# Substitutions in a minibinder against an HPr family phosphocarrier protein

Our target is an HPr family phosphocarrier protein from Pseudomonadota.

Target sequence: MDTLKYLRTTSIVNRRGLHARAAAKLASLASGFKVCITVSANGVSAPANSIMSLMLLAAGPGDVIQFEGKGAEAERVIPLLVALVESGFEEDHEGVNRHGCEYH

Starting binder: SSEDKEEIRELLELLKEILLSDDEEQVEAMKRLRERAKDRKIRKRVMELLEKAGATSEEDMIEKLSEILEEVVEN

This is the structural model for those sequences.
């Protein structure tokens, strides 16, 4: 039953870290796919679809965060989760100089 | 143990505080969460409690946390 595991590692970049709204965005994105994704930080793991468990990882700026899942759906969703993290969870974007130029 | 219960209660209260906080307050609350969540045993126990509650939405999370807190305090 071992399908290919897909693992990606990234770092928290936003000032507020994996707080309530960031966790909600991550959980919402993960829930759009039929796959179980495990999120790890600070020596603990949580399911990607649980907002409160994600907050309890207590991931802050600079912390390493890892996504793990199995199968083709994991290969599709994990890069999206990584991009969400690396965008700072798309919150505020006050440090994102070009965002205001693109948005109509 | 009663020490574990107190630490579990503290983490649950911090989660509730974060959910009730505005953006500025959440920065400080998250820092305190990092400090209190250093004990992996306690953090893992809290995660188990949260999974049993099955929080589904932001609105429901406050109610679920309050229910869990009452169970922890009363036991």
């Amino acid at each position: 039953m071992d399908t290919l595991k897909y693992l990606r590692t990234t770092s928290i970049v936003n000032r507020r870290g994996l707080h309530a709204r960031a966790a909600a965005k991550l959980a919402s994105l993960a829930s759009g796919f039929k796959v179980c994704i495990t999120v790890s930080a600070n020596g603990v793991s949580a399911p990607a679809n649980s907002i409160m468990s994600l907050m309890l990882l207590a991931a802050g700026p600079g912390d390493v965060i890892q996504f793990e899942g199995k199968g083709a759906e994991a290969e599709r969703v994990i890069p999206l989760l990584v991009a969400l993290v690396e965008s700072g969870f798309e919150e505020d974007h006050e440090g994102v100089n070009r965002h205001g130029c693109e948005y109509h | 143990s009663s020490e574990d219960k107190e630490e579990i209660r503290e983490l649950l209260e911090l989660l509730k505080e974060i959910l009730l906080s505005d953006d500025e307050e959440q920065v400080e609350a998250m820092k305190r969460l990092r400090e209190r969540a250093k004990d992996r045993k306690i953090r893992k126990r809290v995660m188990e409690l949260l999974e049993k509650a099955g929080a589904t939405s932001e609105e429901d999370m406050i109610e679920k946390l309050s229910e869990i807190l009452e169970e922890v305090v009363e036991n």

Every structure and every effect of a substitution here is computed, not measured.

## p.Ser57Asn

We begin with binder Ser57, a loop residue with no lasting hold on the target. When asparagine is modeled there, the complex is essentially unaffected. Asn57 finds no partner either, which probably explains why. The starting design remains our running best.

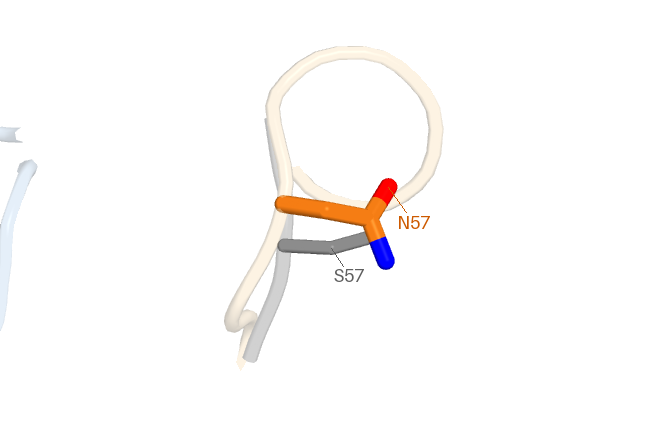
Here is p.Ser57Asn, old side chain gray and new orange; target residues, otherwise blue, are too distant to appear. The close-ups each come from a single predicted structure, whose polar contacts are dashed; the discussion ignores those that don't recur across predictions.

## p.Asp23Tyr/p.Arg34Tyr

Two charged residues in helix 2 become tyrosine. Asp23 touches target Arg16 and makes a backbone hydrogen bond with it; Arg34 touches target Ala58 and forms a salt bridge with Asp63.

After these substitutions, predicted affinity falls far below the running best. The binder cannot be placed reliably, so we can only suspect lost polar pairing or excess bulk.

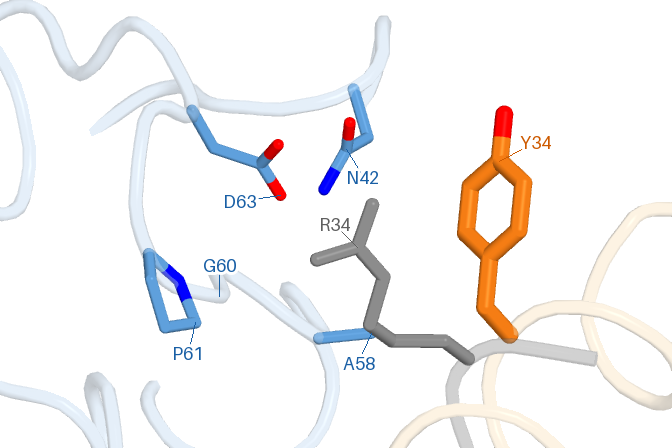
We see p.Arg34Tyr near target Asn42, Ala58 and Asp63.

## p.Arg9Leu/p.Arg34Lys/p.Ala37Ile

Arg9, in helix 1, has no steady target partner. In helix 2, Arg34 meets target Ala58 and Asp63, while Ala37 just grazes Leu56.

This variant, modeled with the target, is seemingly a stronger binder and becomes the running best. Leu9 makes no contact, Lys34 keeps both partners, and Ile37 rests against target Leu56 and Ala58. Binder Ile18, Asp23 and Leu50 also gain interactions, including a salt bridge from Asp23 to target Arg16. Fuller hydrophobic packing plausibly helps, though no substitution is tested alone.

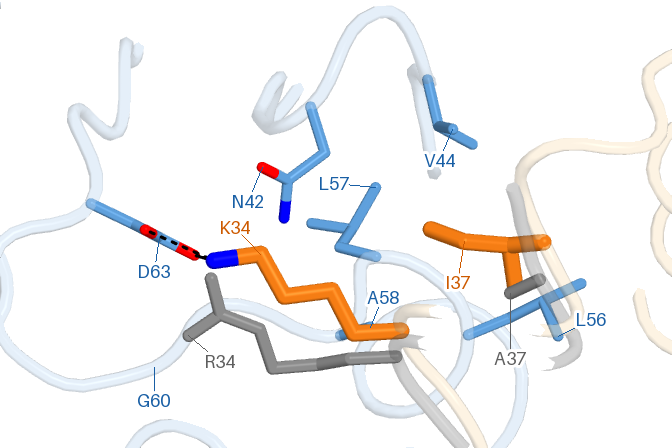
Target Val44, Leu56, Ala58 and Asp63 accompany p.Arg34Lys/p.Ala37Ile.

## p.Ile18Val/p.Asp23Ala

Now we shorten Ile18, which lies against target Met55 from helix 1, and Asp23, the partner of target Arg16.

When this pair is modeled, the complex is greatly destabilized. Both residues still touch their partners, but the salt bridge disappears, and binder Met30, Ile37 and Met47 each lose a contact. Removing an acid beside the target's arginines may be costly, although the valine could contribute.

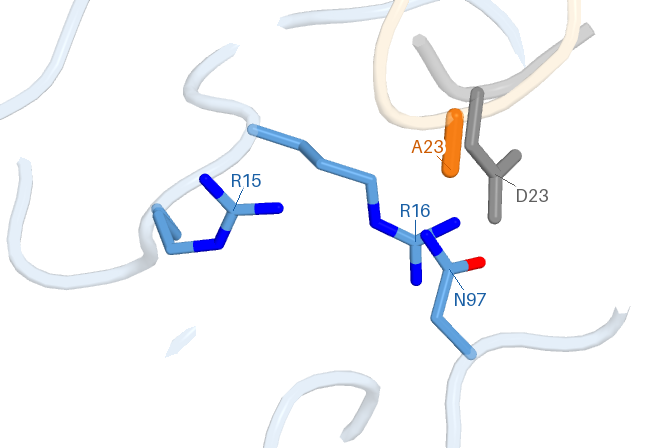
Here p.Asp23Ala appears with target Arg15 and Arg16.

## p.Leu15Lys/p.Glu51Met

Leu15, in helix 1, leans on target Met55, and Glu51, in helix 3, on target Pro47. After the change to lysine and methionine, we expect a large loss in affinity. No dependable arrangement emerges to explain it, though burying lysine's charge against methionine would generally be unfavorable.

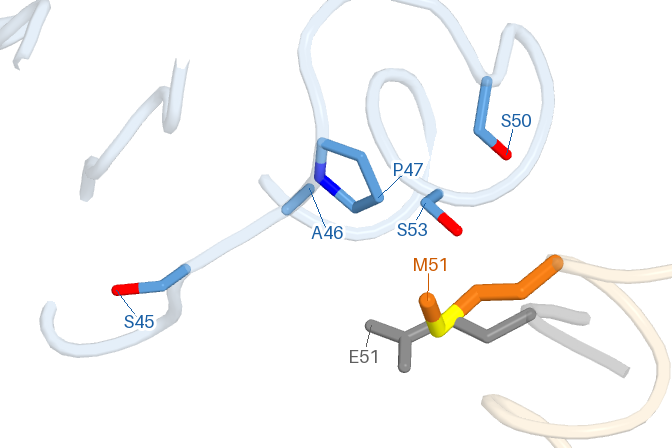
We see p.Glu51Met beside target Ala46, Pro47 and Ser53.

## p.Leu33Phe/p.Met61Asn

Leu33, in helix 2, covers target Leu56 and Ala58; Met61, in helix 4, covers target Ile51 and Met52.

Modeled in complex, this variant looks a far weaker binder, and its placement is uncertain. The ring might crowd one hydrophobic patch, or the short, polar asparagine might uncover the other.

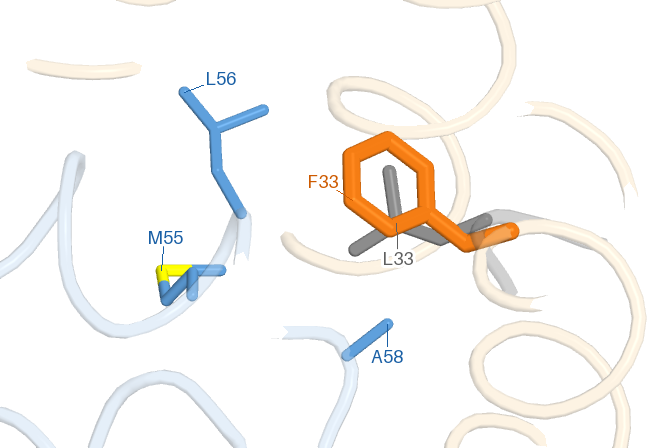
Target Met55, Leu56 and Ala58 neighbor p.Leu33Phe.

## p.Asp23Glu/p.Leu50Val

Here we lengthen the acid facing target Arg16 and shorten Leu50, which contacts target Met52 and Leu56 from helix 3.

When both are modeled, stability is about the same, so the running best stays. Glu23 bridges to target Arg15 while still touching Arg16, and Val50 keeps both partners and adds target Ser53. Conserved chemistry may suffice, or opposing effects may cancel.

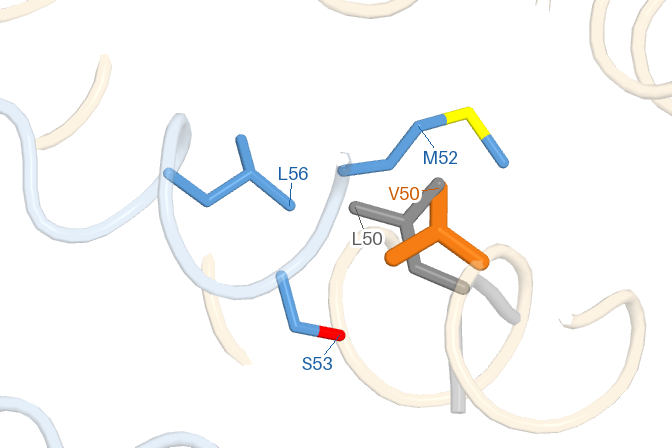
Here is p.Leu50Val with target Met52, Ser53 and Leu56.

## p.Leu11Ala/p.Glu51Ile

Leu11 reaches target Leu56 from helix 1, and Glu51 touches target Pro47. After these substitutions, the binder is predicted to lose affinity.

Ile51 keeps the proline contact, but Ala11 falls short of the target, and binder Leu33 and Ile37 leave target Ala58. Trimming the leucine may unsettle neighboring packing, though we cannot separate the two changes.

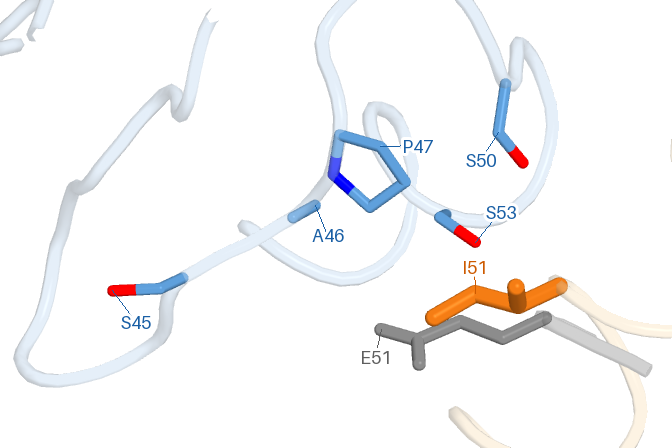
We see p.Glu51Ile near target Ala46, Pro47 and Ser53.

## p.Glu24Asp/p.Glu51Val

Glu24, in helix 2, has no regular target contact and becomes aspartate. Glu51, against target Pro47, becomes valine.

The modeled variant appears to bind more strongly, and we carry it forward. Asp24 forms salt bridges with target Arg15 and Arg16, taking over the latter from binder Asp23, which now touches target His19. Binder Gln26 gains a hydrogen bond to the backbone of target Ala20, and Val51 stays on the proline. The gain could reflect a better-placed acid, a nonpolar partner for proline, or both.

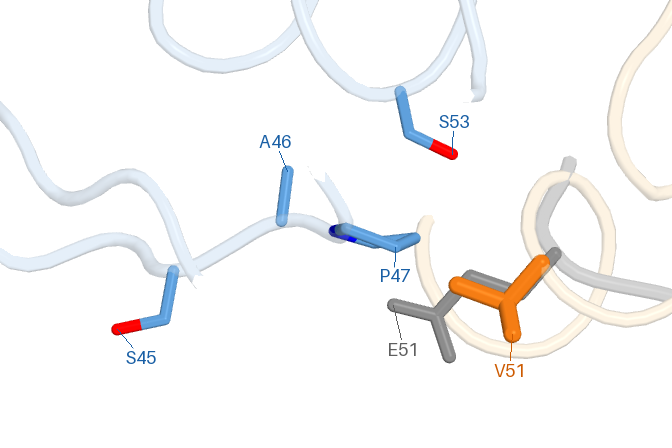
Target Ala46, Pro47 and Ser53 accompany p.Glu51Val.

## p.Ala29Ile/p.Glu58Pro

Ala29, in helix 2, lacks a steady target partner; Glu58, at the start of helix 4, touches target Ala24. When isoleucine and proline are modeled, the complex is stabilized, giving a new running best.

Pro58 meets target Ile51, Ile29 stays off the interface, and binder Leu11 and Ile18 lose packing. These contacts don't clearly explain the gain; proline may steady the helix start, or isoleucine the fold.

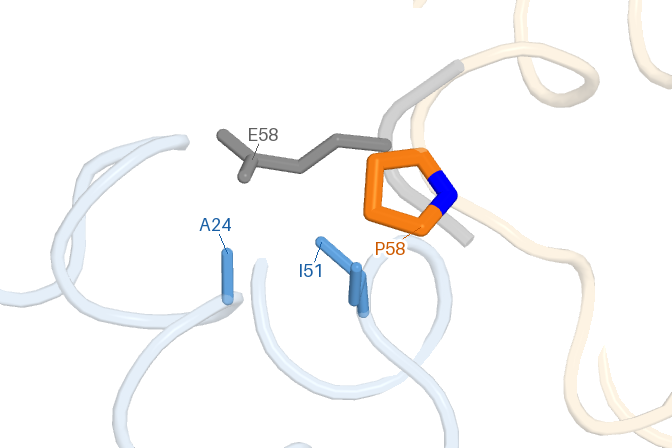
Here p.Glu58Pro appears with target Ala24 and Ile51.

## p.Val27Ala

Val27, in helix 2, rests against target Arg16. After trimming to alanine, computed affinity drops. Ala27 no longer holds that contact, suggesting that this arginine benefits from nonpolar packing as well as charge pairing.

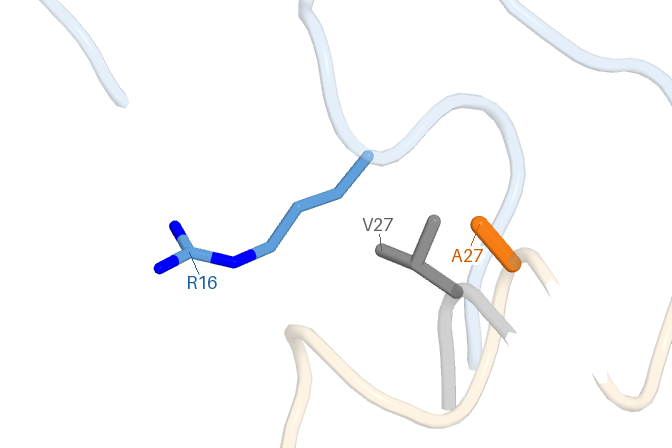
We see p.Val27Ala beside target Arg16.

## p.Leu50Val

This substitution returns alone, with Leu50 now touching target Met52, Ser53 and Leu56. The modeled variant is seemingly a weaker binder.

Val50 retains only target Met52, while binder Ala55 and Pro58 lose target Asn49 and Ile51, respectively. Valine kept its partners earlier, alongside p.Asp23Glu, so whether its shorter reach suffices probably depends on the surrounding design.

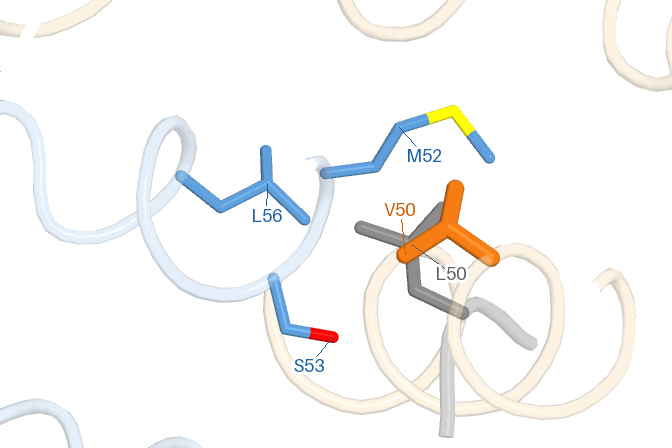
Target Met52, Ser53 and Leu56 neighbor p.Leu50Val.

## p.Ile18Leu/p.Leu50Gln

Ile18 now only brushes target Ala20 and Met55, while Leu50 spans target Met52, Ser53 and Leu56. When leucine and glutamine are modeled, the complex is sharply destabilized.

Leu18 settles on target Met55. Gln50 keeps target Met52 and hydrogen-bonds to Ser53, but leaves Leu56. Binder Asp23 and Asp24 lose salt bridges to target Arg21 and Arg16, respectively. A hydrogen bond may poorly repay lost hydrophobic cover, though either substitution could be responsible.

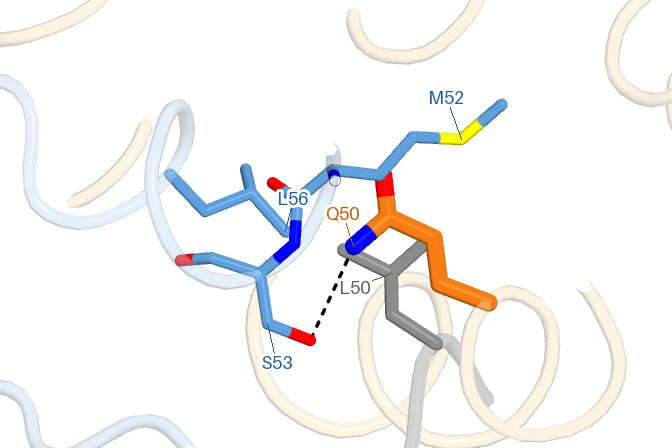
Here is p.Leu50Gln with target Met52, Ser53 and Leu56.

## p.Leu33Ala/p.Leu65Arg

Leu33 lies on target Leu56 and Ala58, and Leu65, in helix 4, on target Met52. After both are replaced, predicted affinity falls steeply.

Neither new residue holds the target, and binder Leu15 and Leu19 slip off target Met55, although helix 1 gains other contacts. Together, the two replaced leucines probably help keep the hydrophobic face aligned.

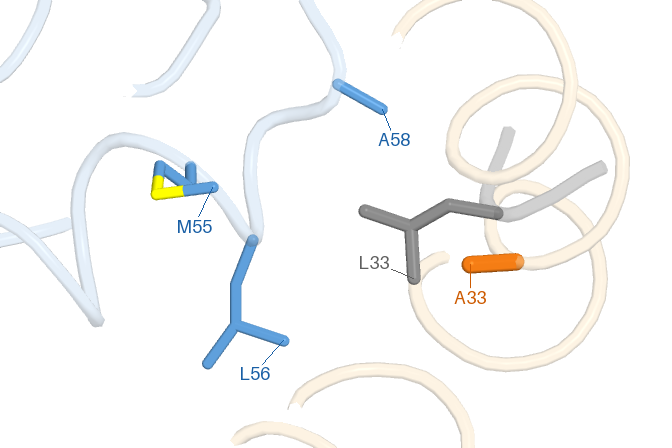
We see p.Leu33Ala near target Met55, Leu56 and Ala58.

## p.Arg43Ala

Binder Arg43, in helix 3, hydrogen-bonds to the backbone of target Gly43 and touches Val44. The alanine variant, modeled in complex, seems a stronger binder and becomes the running best.

Ala43 merely skims target Val44 and Leu56, but binder Ile18, Met30 and Ile37 gain target Met55, Leu18 and Val44, respectively. Removing a long, charged side chain may let the rest seat more closely, outweighing the lost hydrogen bond.

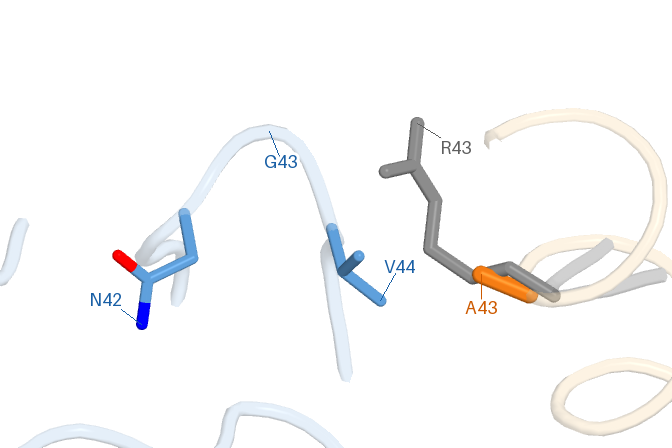
Target Asn42, Gly43 and Val44 accompany p.Arg43Ala.

## p.Gln26Arg

Gln26, in helix 2, touches target His19 and hydrogen-bonds to the backbone of Ala20. When arginine is modeled, the complex is greatly destabilized.

Arg26 gives up both interactions and brings positive charge close to target Arg16, while binder Asp23 and Asp24 lose their bridges to target Arg21 and Arg16. Asp23 pairs with target Arg16 instead, but repulsion likely upsets the network.

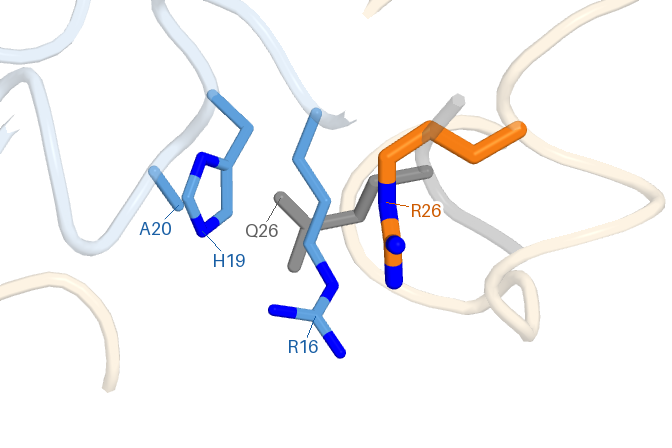
Here p.Gln26Arg appears with target Arg16, His19 and Ala20.

## p.Lys41Glu/p.Met47Arg/p.Glu63Arg

Met47, in helix 3, covers target Ala46, Ser53 and Leu56. Binder Lys41 and Glu63, in helices 3 and 4, have no steady target partners. After these substitutions, we expect lower affinity.

Arg47 trades that packing for hydrogen bonds with target Ser45, and binder Ile37 and Pro58 each lose a contact. The other two positions stay off the interface, making the methionine's loss a plausible but unproven cause.

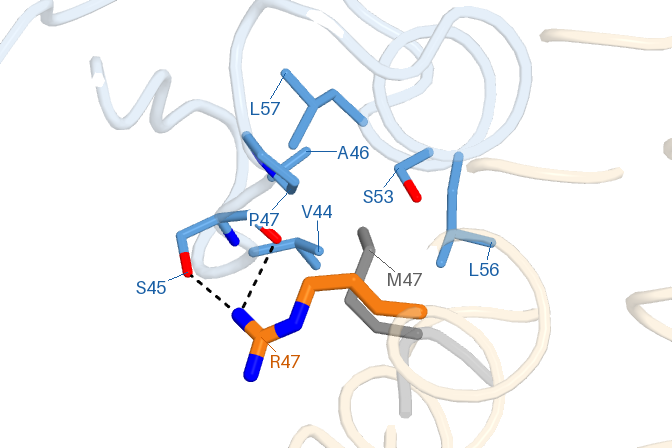
We see p.Met47Arg near target Ser45, Ala46, Ser53 and Leu56.

## p.Lys52Ala/p.Ala55Gly/p.Glu63Arg

Loop residue Ala55 grazes target Asn49; binder Lys52, in helix 3, and Glu63 make no lasting contact. The modeled variant is seemingly no different as a binder, so the running best stands.

None of the new residues engages the target, probably explaining the tolerance, although binder Pro58 leaves target Ile51.

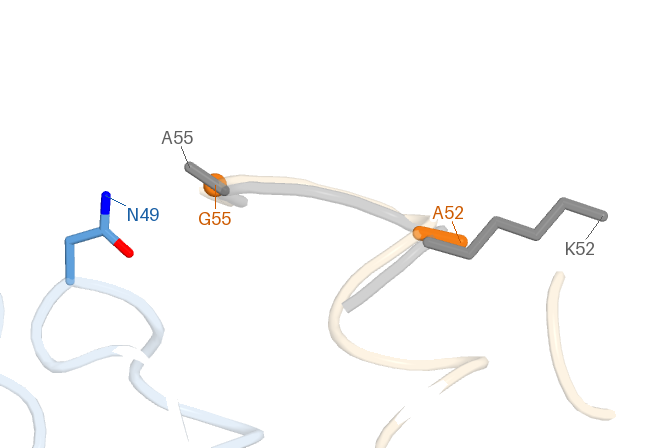
Here is p.Lys52Ala/p.Ala55Gly with target Asn49.

## What this target wants

Our overall best carries p.Arg9Leu/p.Glu24Asp/p.Ala29Ile/p.Arg34Lys/p.Ala37Ile/p.Arg43Ala/p.Glu51Val/p.Glu58Pro. Its interface is confidently modeled, and it is predicted to bind far better than the starting design.

Final binder: SSEDKEEILELLELLKEILLSDDDEQVEIMKRLKERIKDRKIAKRVMELLVKAGATSPEDMIEKLSEILEEVVEN

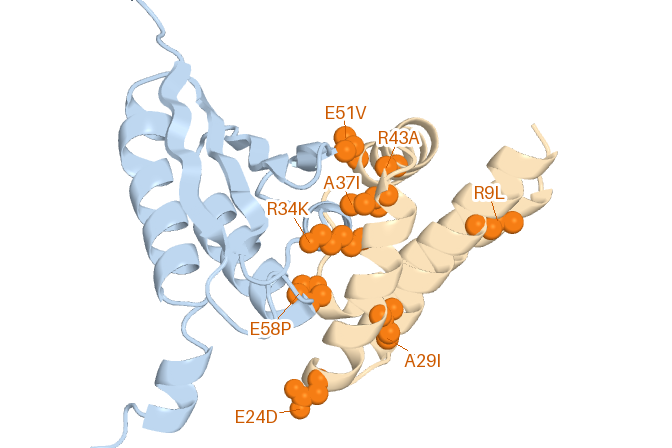
The whole complex shows the target pale blue and the binder pale orange, with substituted side chains as orange spheres.

The predictions favor broad hydrophobic cover over target Ile51, Met52, Met55, Leu56 and Ala58. Aliphatic side chains and methionines supply it: binder Leu15, Ile18, Leu19, Met30, Leu33, Ile37, Val46, Met47, Leu50, Met61 and Leu65.

Around that patch, they favor acids at binder positions 23 and 24 facing target Arg15, Arg16 and Arg21, supported by neutral Gln26 and nonpolar Val27. A positive residue at 34 pairs with target Asp63, and a small one suits position 43. Binder Val51 and Pro58 fit the edges, though neither is tested alone.

They argue against positive charge at 26 and shortening Val27 or, in the later design, Leu50. Less directly, because those substitutions come in combinations, they discourage removing the acid at 23, resizing Leu33, or putting polar side chains into the hydrophobic face, even when these gain hydrogen bonds.